Substitutions in a minibinder against a Bacillus Aha1 family protein

The target was a Bacillus protein of the Activator of Hsp90 ATPase 1 (Aha1) family, and the sequence used may represent a single domain of it.

Target sequence: MIAEIRKLTDGYIVKFERQFPYTAEEVWSVLTENSSFINIDILECQLNSVLEFTWDKDRVRFEIHNEENGTLLLLKEYIHELTDHTPRDVAGWHICLNLFSFVLEGEEKEFSKDEWQQWFEIYKDKIHEVRG

Its site was made up of helices, strands and adjoining loops, with both nonpolar and charged side chains. The binder was a 74-residue minibinder with three helices.

Starting design: SKYFNADGSAEVMLVLFPMRESPGFFEIYRKAQRALLLRRRLLKAGGEERERLRRAYREALRELREAVEEAERQ

Structure prediction before any mutation:
């Protein structure tokens, strides 16, 4: 699923949506770890539901919503300023969410440089379209 | 610097992160995949298998952290 990218009054939002046939607890447990790994400031944490934290000058928010046959995972990145590195960051989140999906299924799946380049080009074009 | 809630969920560390600006991107992906798969197995295991998987998971996390830190120095 390709991210939606929109201009806001004071920046931009990048939104990914992924549906999983797993419970919110399962999704949360793979998404999070109780030991410190990356030094971030948590802005909101609601068990099995919401994790929001700072990321450099930006803000990242995960939301887990229960659905009839599983869950909907949202990843929202609130970006203050688009830079030449933004398409790489968005492609990076896309790939991380794909990895997350494979892990939920218990699958080990390689990722090629060609696949990386394809996502990078897609998001480069989307970012270009949003720049006013 | 440390994140705390009354239920302990504030000590959450995000295992997933954007793999941006990293010359070691594919190495980081591979190490993240290994760590996450070990974690999923660990959560389902018991007895001696759980303890073995716990040690493997901690080592995989250490290796992932080192790869990320090396990439950030680049």
């Amino acid at each position: 699923m390709i991210a939606e990218i929109r201009k806001l009054t004071d920046g931009y939002i990048v939104k990914f949506e992924r549906q999983f046939p797993y419970t919110a607890e399962e999704v949360w447990s793979v998404l999070t770890e109780n030991s410190s790994f990356i030094n971030i400031d948590i802005l909101e944490c609601q068990l099995n539901s919401v994790l929001e934290f700072t990321w450099d000058k930006d803000r990242v928010r995960f939301e887990i919503h229960n659905e009839e046959n599983g869950t909907l995972l949202l990843l929202k990145e609130y970006i203050h300023e688009l830079t030449d590195h933004t398409p790489r960051d968005v492609a990076g989140w896309h790939i991380c969410l794909n990895l997350f999906s494979f892990v939920l299924e218990g699958e080990e799946k390689e990722f090629s440089k060609d696949e990386w380049q394809q996502w990078f080009e897609i998001y480069k074009d989307k970012i270009h379209e949003v720049r006013g | 610097s440390k994140y705390f809630n009354a239920d302990g969920s504030a000590e959450v560390m995000l295992v997933l992160f954007p793999m941006r600006e990293s010359p070691g991107f594919f190495e980081i992906y591979r190490k993240a995949q290994r760590a996450l798969l070990l974690r999923r197995r660990l959560l389902k295991a018991g007895g001696e298998e759980r303890e073995r998987l716990r040690r493997a998971y901690r080592e995989a996390l250490r290796e992932l952290r080192e790869a990320v830190e090396e990439a950030e120095r680049q």

All structures and binding effects described here were computed, and none was measured. Each trial made substitutions in the working design, meaning the best binder so far, and was compared with it.

Trial 1 changed V to Y at position 12, in the first helix, and the variant was predicted to engage the target about as tightly as the starting design. Valine had packed against the target's T32 and L51, whereas tyrosine only grazed V30, L31, E33 and F100. The larger ring apparently found no better seat, and valine stayed.

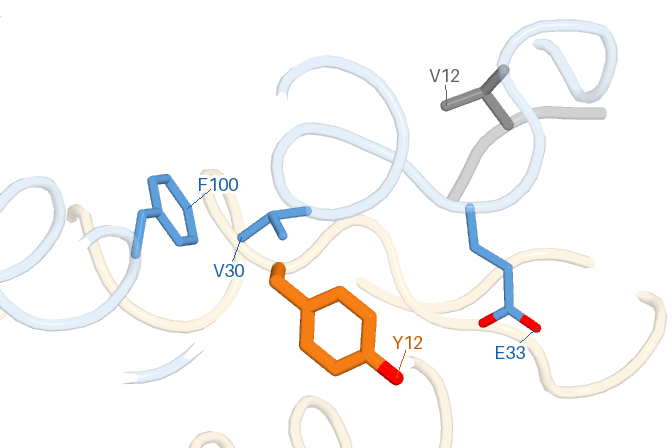
V to Y at position 12 near target V30, E33 and F100, with the old binder laid onto the new pose, the old side chain gray, the new one orange and target residues blue. The close-ups each come from a single predicted structure, whose polar contacts are dashed; the text counts only contacts that most of the models share.

Trial 2 combined F to M at position 17 with E to N at position 21, and the computed affinity improved greatly. In the first helix, phenylalanine had rested on the target's W55, while methionine also reached D89, G92 and W93. In the following loop, glutamate had no lasting contact, and asparagine brushed the target's R88 and W116. The pose shifted, and binder E11 gained hydrogen bonds to target T32 and the E33 backbone. A flexible methionine may fit among the tryptophans better, and losing a negative charge near D89 may help, but the effects could not be separated. Both substitutions entered the working design.

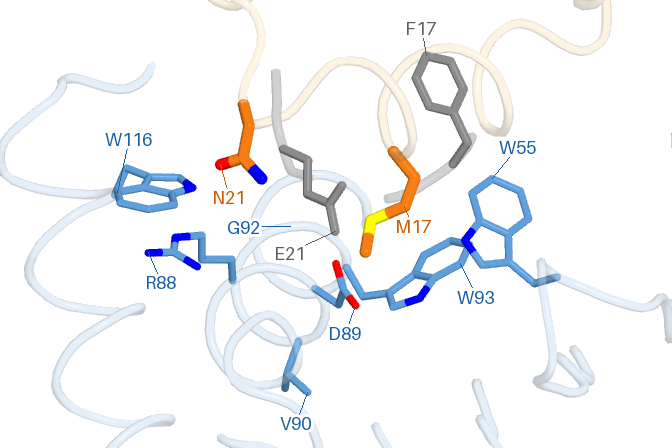
F to M at position 17 and E to N at position 21, with target W55, R88, D89, G92, W93 and W116.

Trial 3 tested Y to T at position 57, in the third helix, and the prediction was sharply reduced binding. Tyrosine had packed on the target's E33 and hydrogen-bonded to it. Threonine made no steady contact, the pose moved, and binder E11 lost its hydrogen bonds to target S35. Threonine was probably too short to reach the carboxylate, and tyrosine was kept.

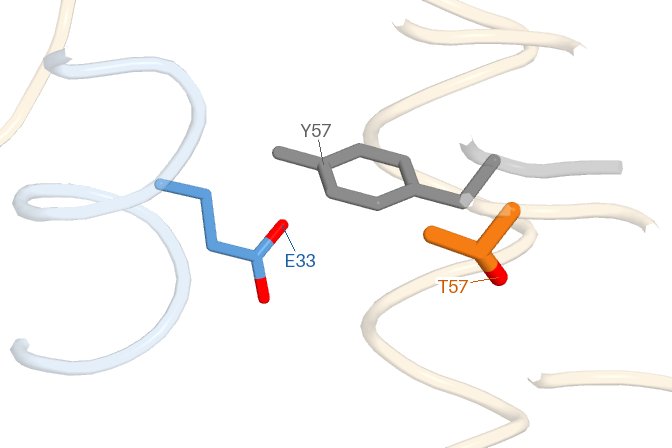
Y to T at position 57, with target E33.

Trial 4 changed K to I at position 2, in the opening loop, and the variant was expected to bind far less tightly than the working design. The lysine's backbone had hydrogen-bonded to the target's N39. With isoleucine, the complex could not be modelled reliably. That old contact does not explain so large a loss, since isoleucine has the same backbone groups. Lysine remained.

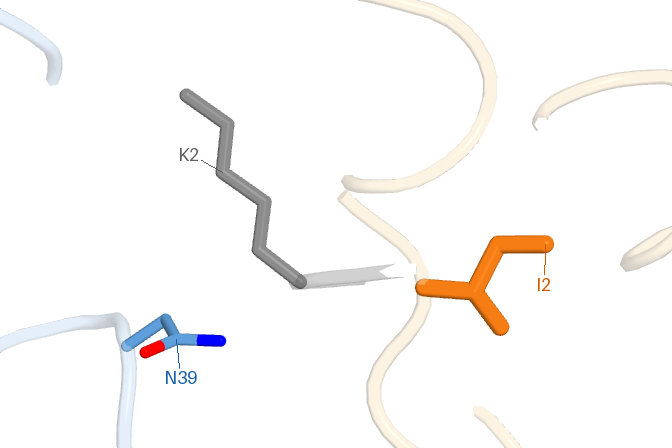
K to I at position 2 beside target N39, with the variant laid onto the earlier design's pose.

Trial 5 changed Y to I at position 29, in the second helix, and the modelled affinity declined. Tyrosine had lain across the target's I95, L99 and F111. Isoleucine kept F111 and touched C96 but gave up I95 and L99, and the binder shifted, losing hydrogen bonds from its E11. A broad ring seems to cover this nonpolar patch better than a short, branched side chain, and tyrosine was retained.

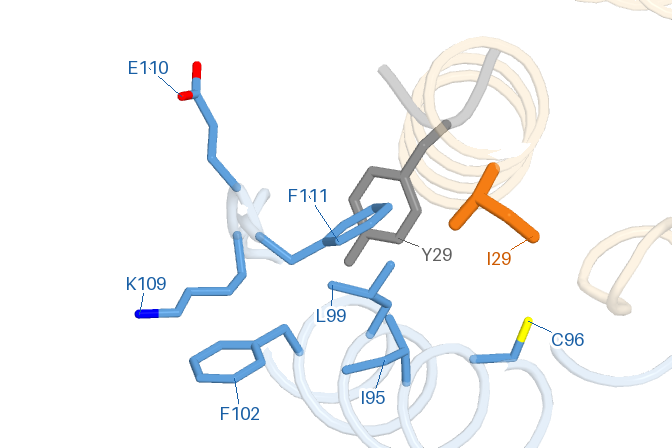
Y to I at position 29, with target I95, C96, L99 and F111.

Trial 6 made the substitution E to D at position 11, in the loop before the first helix, and it was predicted to enhance binding. Aspartate preserved the hydrogen bonds to the target's T32 and the E33 backbone but let go of S35 and F37. Elsewhere, binder M13 gained packing on target L99, and binder N21 on R88 and D89. The shorter acid may have let the first helix settle more closely while still holding the target loop. It was carried forward.

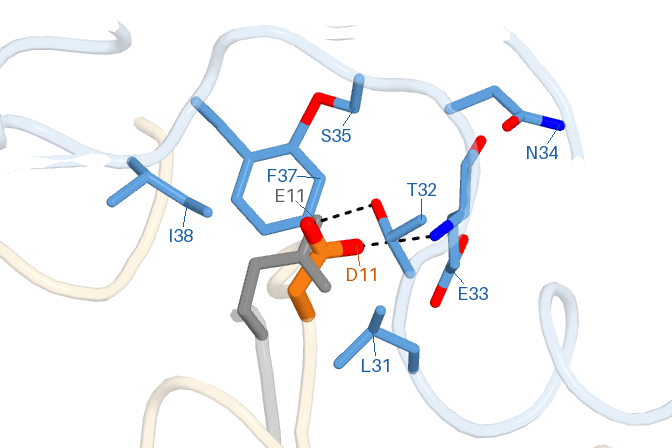
E to D at position 11, with target T32, E33, S35 and F37.

Trial 7 changed P to Q at position 18, in the first helix, and the variant was computed to engage the target more tightly than the working design. Both residues packed on the target's W55, but glutamine added a hydrogen bond to N39. Binder M13 also reached target V30, and binder Y29 bonded to the K109 backbone. Glutamine offers a polar tip and the backbone NH that proline lacks, and either may have helped. It joined the working design.

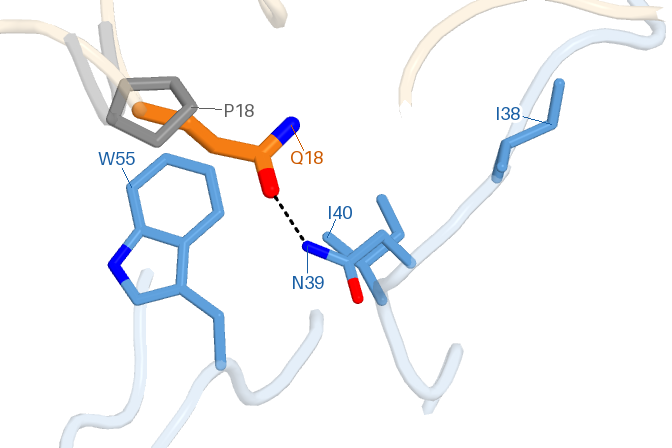
P to Q at position 18, with target N39 and W55.

Trial 8 changed Y to R at position 57, and the predicted affinity held steady. A salt bridge with the target's E33 replaced tyrosine's hydrogen bond to it. Taken with the threonine result, this suggested that the position needs enough length to present a donor to E33, whether charged or neutral. The working design kept tyrosine.

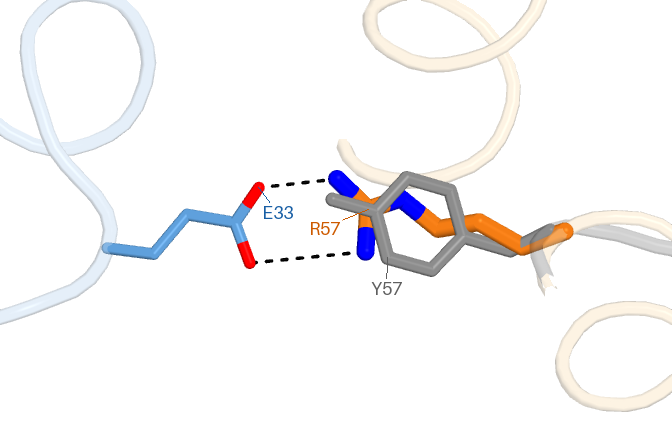
Y to R at position 57, with target E33.

Trial 9 tested K to E at position 2, which did essentially nothing to computed binding. Glutamate packed on the target's N39 as lysine had and made a backbone hydrogen bond to it, while binder Q18 lost its own bond to N39. Since either charge was tolerated and isoleucine was not, polarity may matter more here than sign. Lysine stayed.

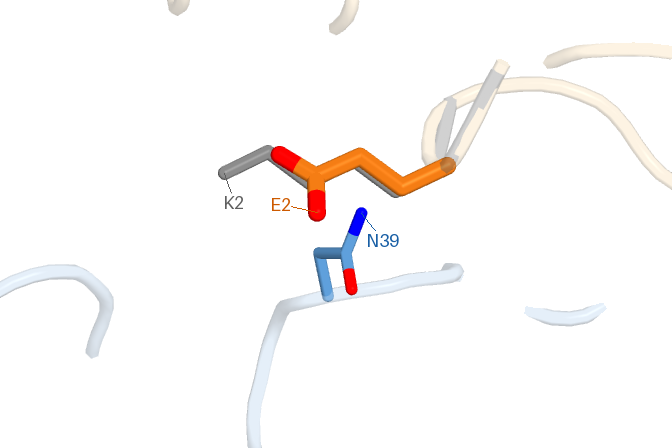
K to E at position 2, with target N39.

Trial 10 changed A to S at position 10, in the opening loop, and the variant was expected to bind about as tightly as the working design. Alanine only skimmed the target's E33 and S36, and serine did the same while also brushing I38. The hydroxyl found no hydrogen-bond partner on the target, and the substitution was not adopted.

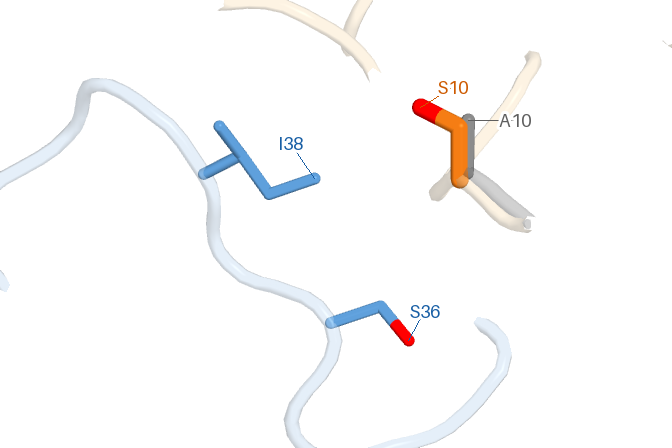
A to S at position 10, with target S36 and I38.

Trial 11 changed R to H at position 39, in the second helix, and the predicted affinity fell. Arginine had formed a salt bridge with the target's E33 and a hydrogen bond to the S29 backbone. Histidine only packed on N34, and binder D11 lost its hold on target T32. Being shorter and mostly uncharged, histidine was probably a poor partner for E33. Arginine was retained.

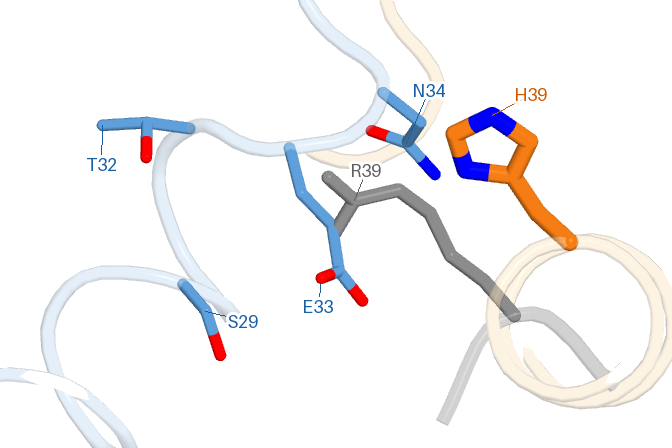
R to H at position 39, with target S29, T32, E33 and N34.

Trial 12 paired F to M at position 25 with Q to I at position 33, both in the second helix, and modelled binding was greatly reduced. Phenylalanine had packed on the target's I95, C96 and F111, and methionine left them for W116. Isoleucine kept glutamine's contact with target L99 but lost E108 and the hydrogen bond to the K109 backbone, which its side chain cannot make. Either the lost packing or the lost bond could have been responsible, and neither substitution was kept.

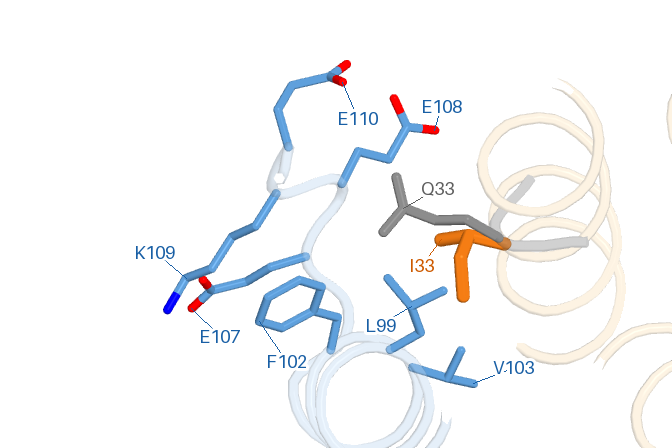
Q to I at position 33, with target L99, E108 and K109.

Trial 13 combined R to K at position 30 with Q to E at position 33, and the variant was predicted to bind about as tightly as the working design. Lysine gave up arginine's salt bridge with the target's E110. The binder's new glutamate still packed on target L99 and E108 and bonded to the K109 backbone, though it sat near the like charge of E108. The salt bridge thus appeared dispensable, unless the two substitutions offset each other. The working design was unchanged.

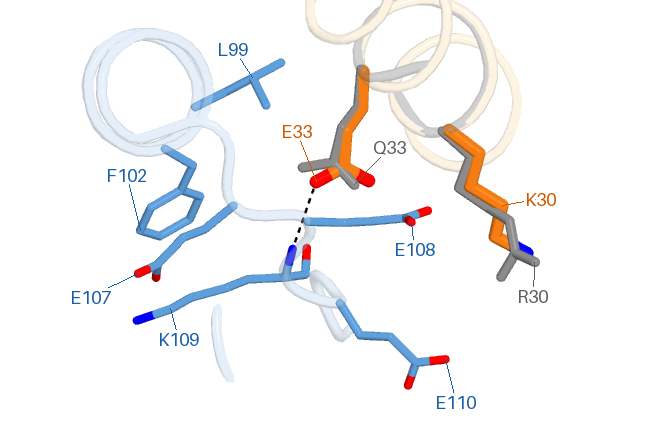
R to K at position 30 and Q to E at position 33, with target L99, E108, K109 and E110.

Trial 14 changed R to K at position 39, and the computed affinity stayed level. Lysine kept the packing and salt bridge with the target's E33 but not the hydrogen bond to the S29 backbone. Set beside histidine, this pointed to a long, positive side chain as the important feature. Arginine stayed.

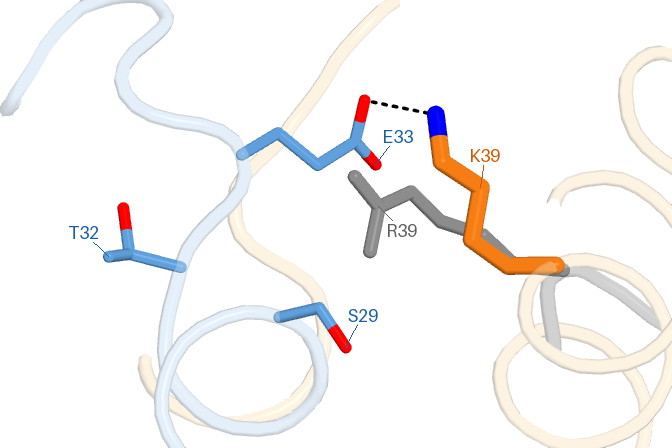
R to K at position 39, with target S29, T32 and E33.

Trial 15 tested D to K at position 11, and the prediction was a steep loss of binding. Aspartate had hydrogen-bonded to the target's T32 and the E33 backbone. Lysine instead spread along the loop, bonding to the backbone of T32, N34 and S36, while binder Q18 lost its bond to target N39 and binder L36 came off target L99. Broad contact with the loop was not enough. Across the variants here, a short acid appeared to fit best, and aspartate was kept.

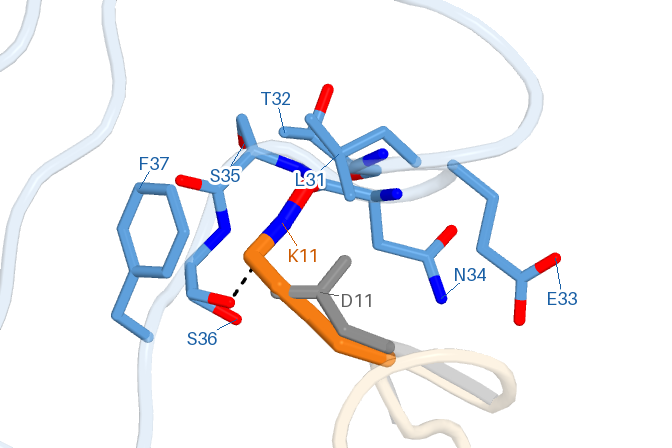
D to K at position 11, with the target loop from T32 to F37.

Trial 16 joined K to T at position 2 with M to I at position 13, and the variant was expected to engage the target about as tightly as the working design. Threonine hydrogen-bonded to the target's N39, consistent with a polar preference at position 2. In the first helix, methionine had packed on target V30, L31, L99 and F100, whereas isoleucine kept only F100. Binder L14 gained target W93, and binder R20 lost its salt bridge with E77. Gains and losses may have cancelled, and neither substitution was adopted.

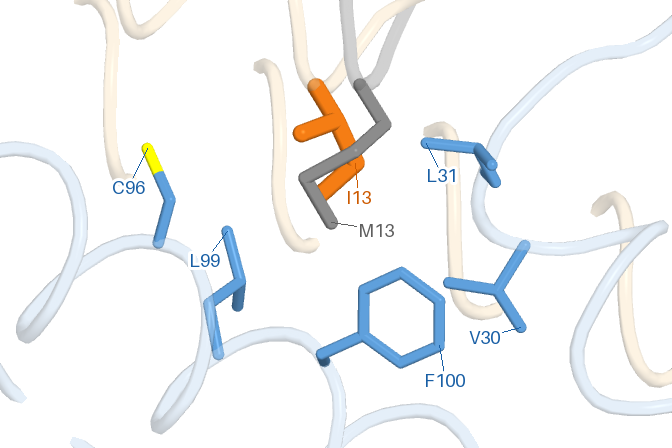
M to I at position 13, with target V30, L31, L99 and F100.

The best design overall was the one from trial 7, carrying D11, M17, Q18 and N21. It was predicted to bind far better than the starting design, and its interface was modelled with confidence.

Final design: SKYFNADGSADVMLVLMQMRNSPGFFEIYRKAQRALLLRRRLLKAGGEERERLRRAYREALRELREAVEEAERQ

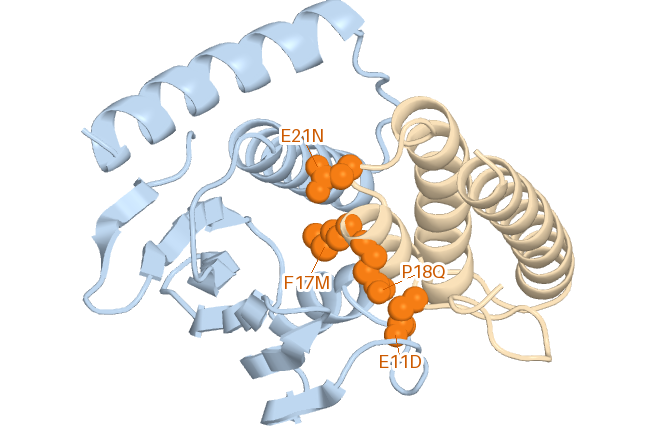
The whole final complex, with the target pale blue, the binder pale orange and the side chains that differ from the start as orange spheres.

The predictions favored nonpolar coverage of the target's helices, with polar contacts at the edges. In the binder's first helix, M13 and L14 supplied packing, M17 lay against target F62, W93 and C96, and glutamine was preferred to proline at position 18, beside target N39 and W55. M17 and the neighboring loop's N21 were supported only as a pair. In the second helix, the favored arrangement put aromatic rings at positions 25 and 29 on target I95 and F111, and a polar group at position 33 by the K109 backbone, although positions 25 and 33 were never tested alone. Binder R20, L36, L37 and R40 also sat in the interface but were not varied.

Around the target's T32 and E33, the predictions favored a short acid at binder position 11, arginine or lysine at 39, and a long hydrogen-bond donor such as tyrosine or arginine at 57. Position 2 appeared to do best with a polar residue. They argued against lysine at 11, histidine at 39, threonine at 57, isoleucine at 2 or 29, and methionine at 25 together with isoleucine at 33.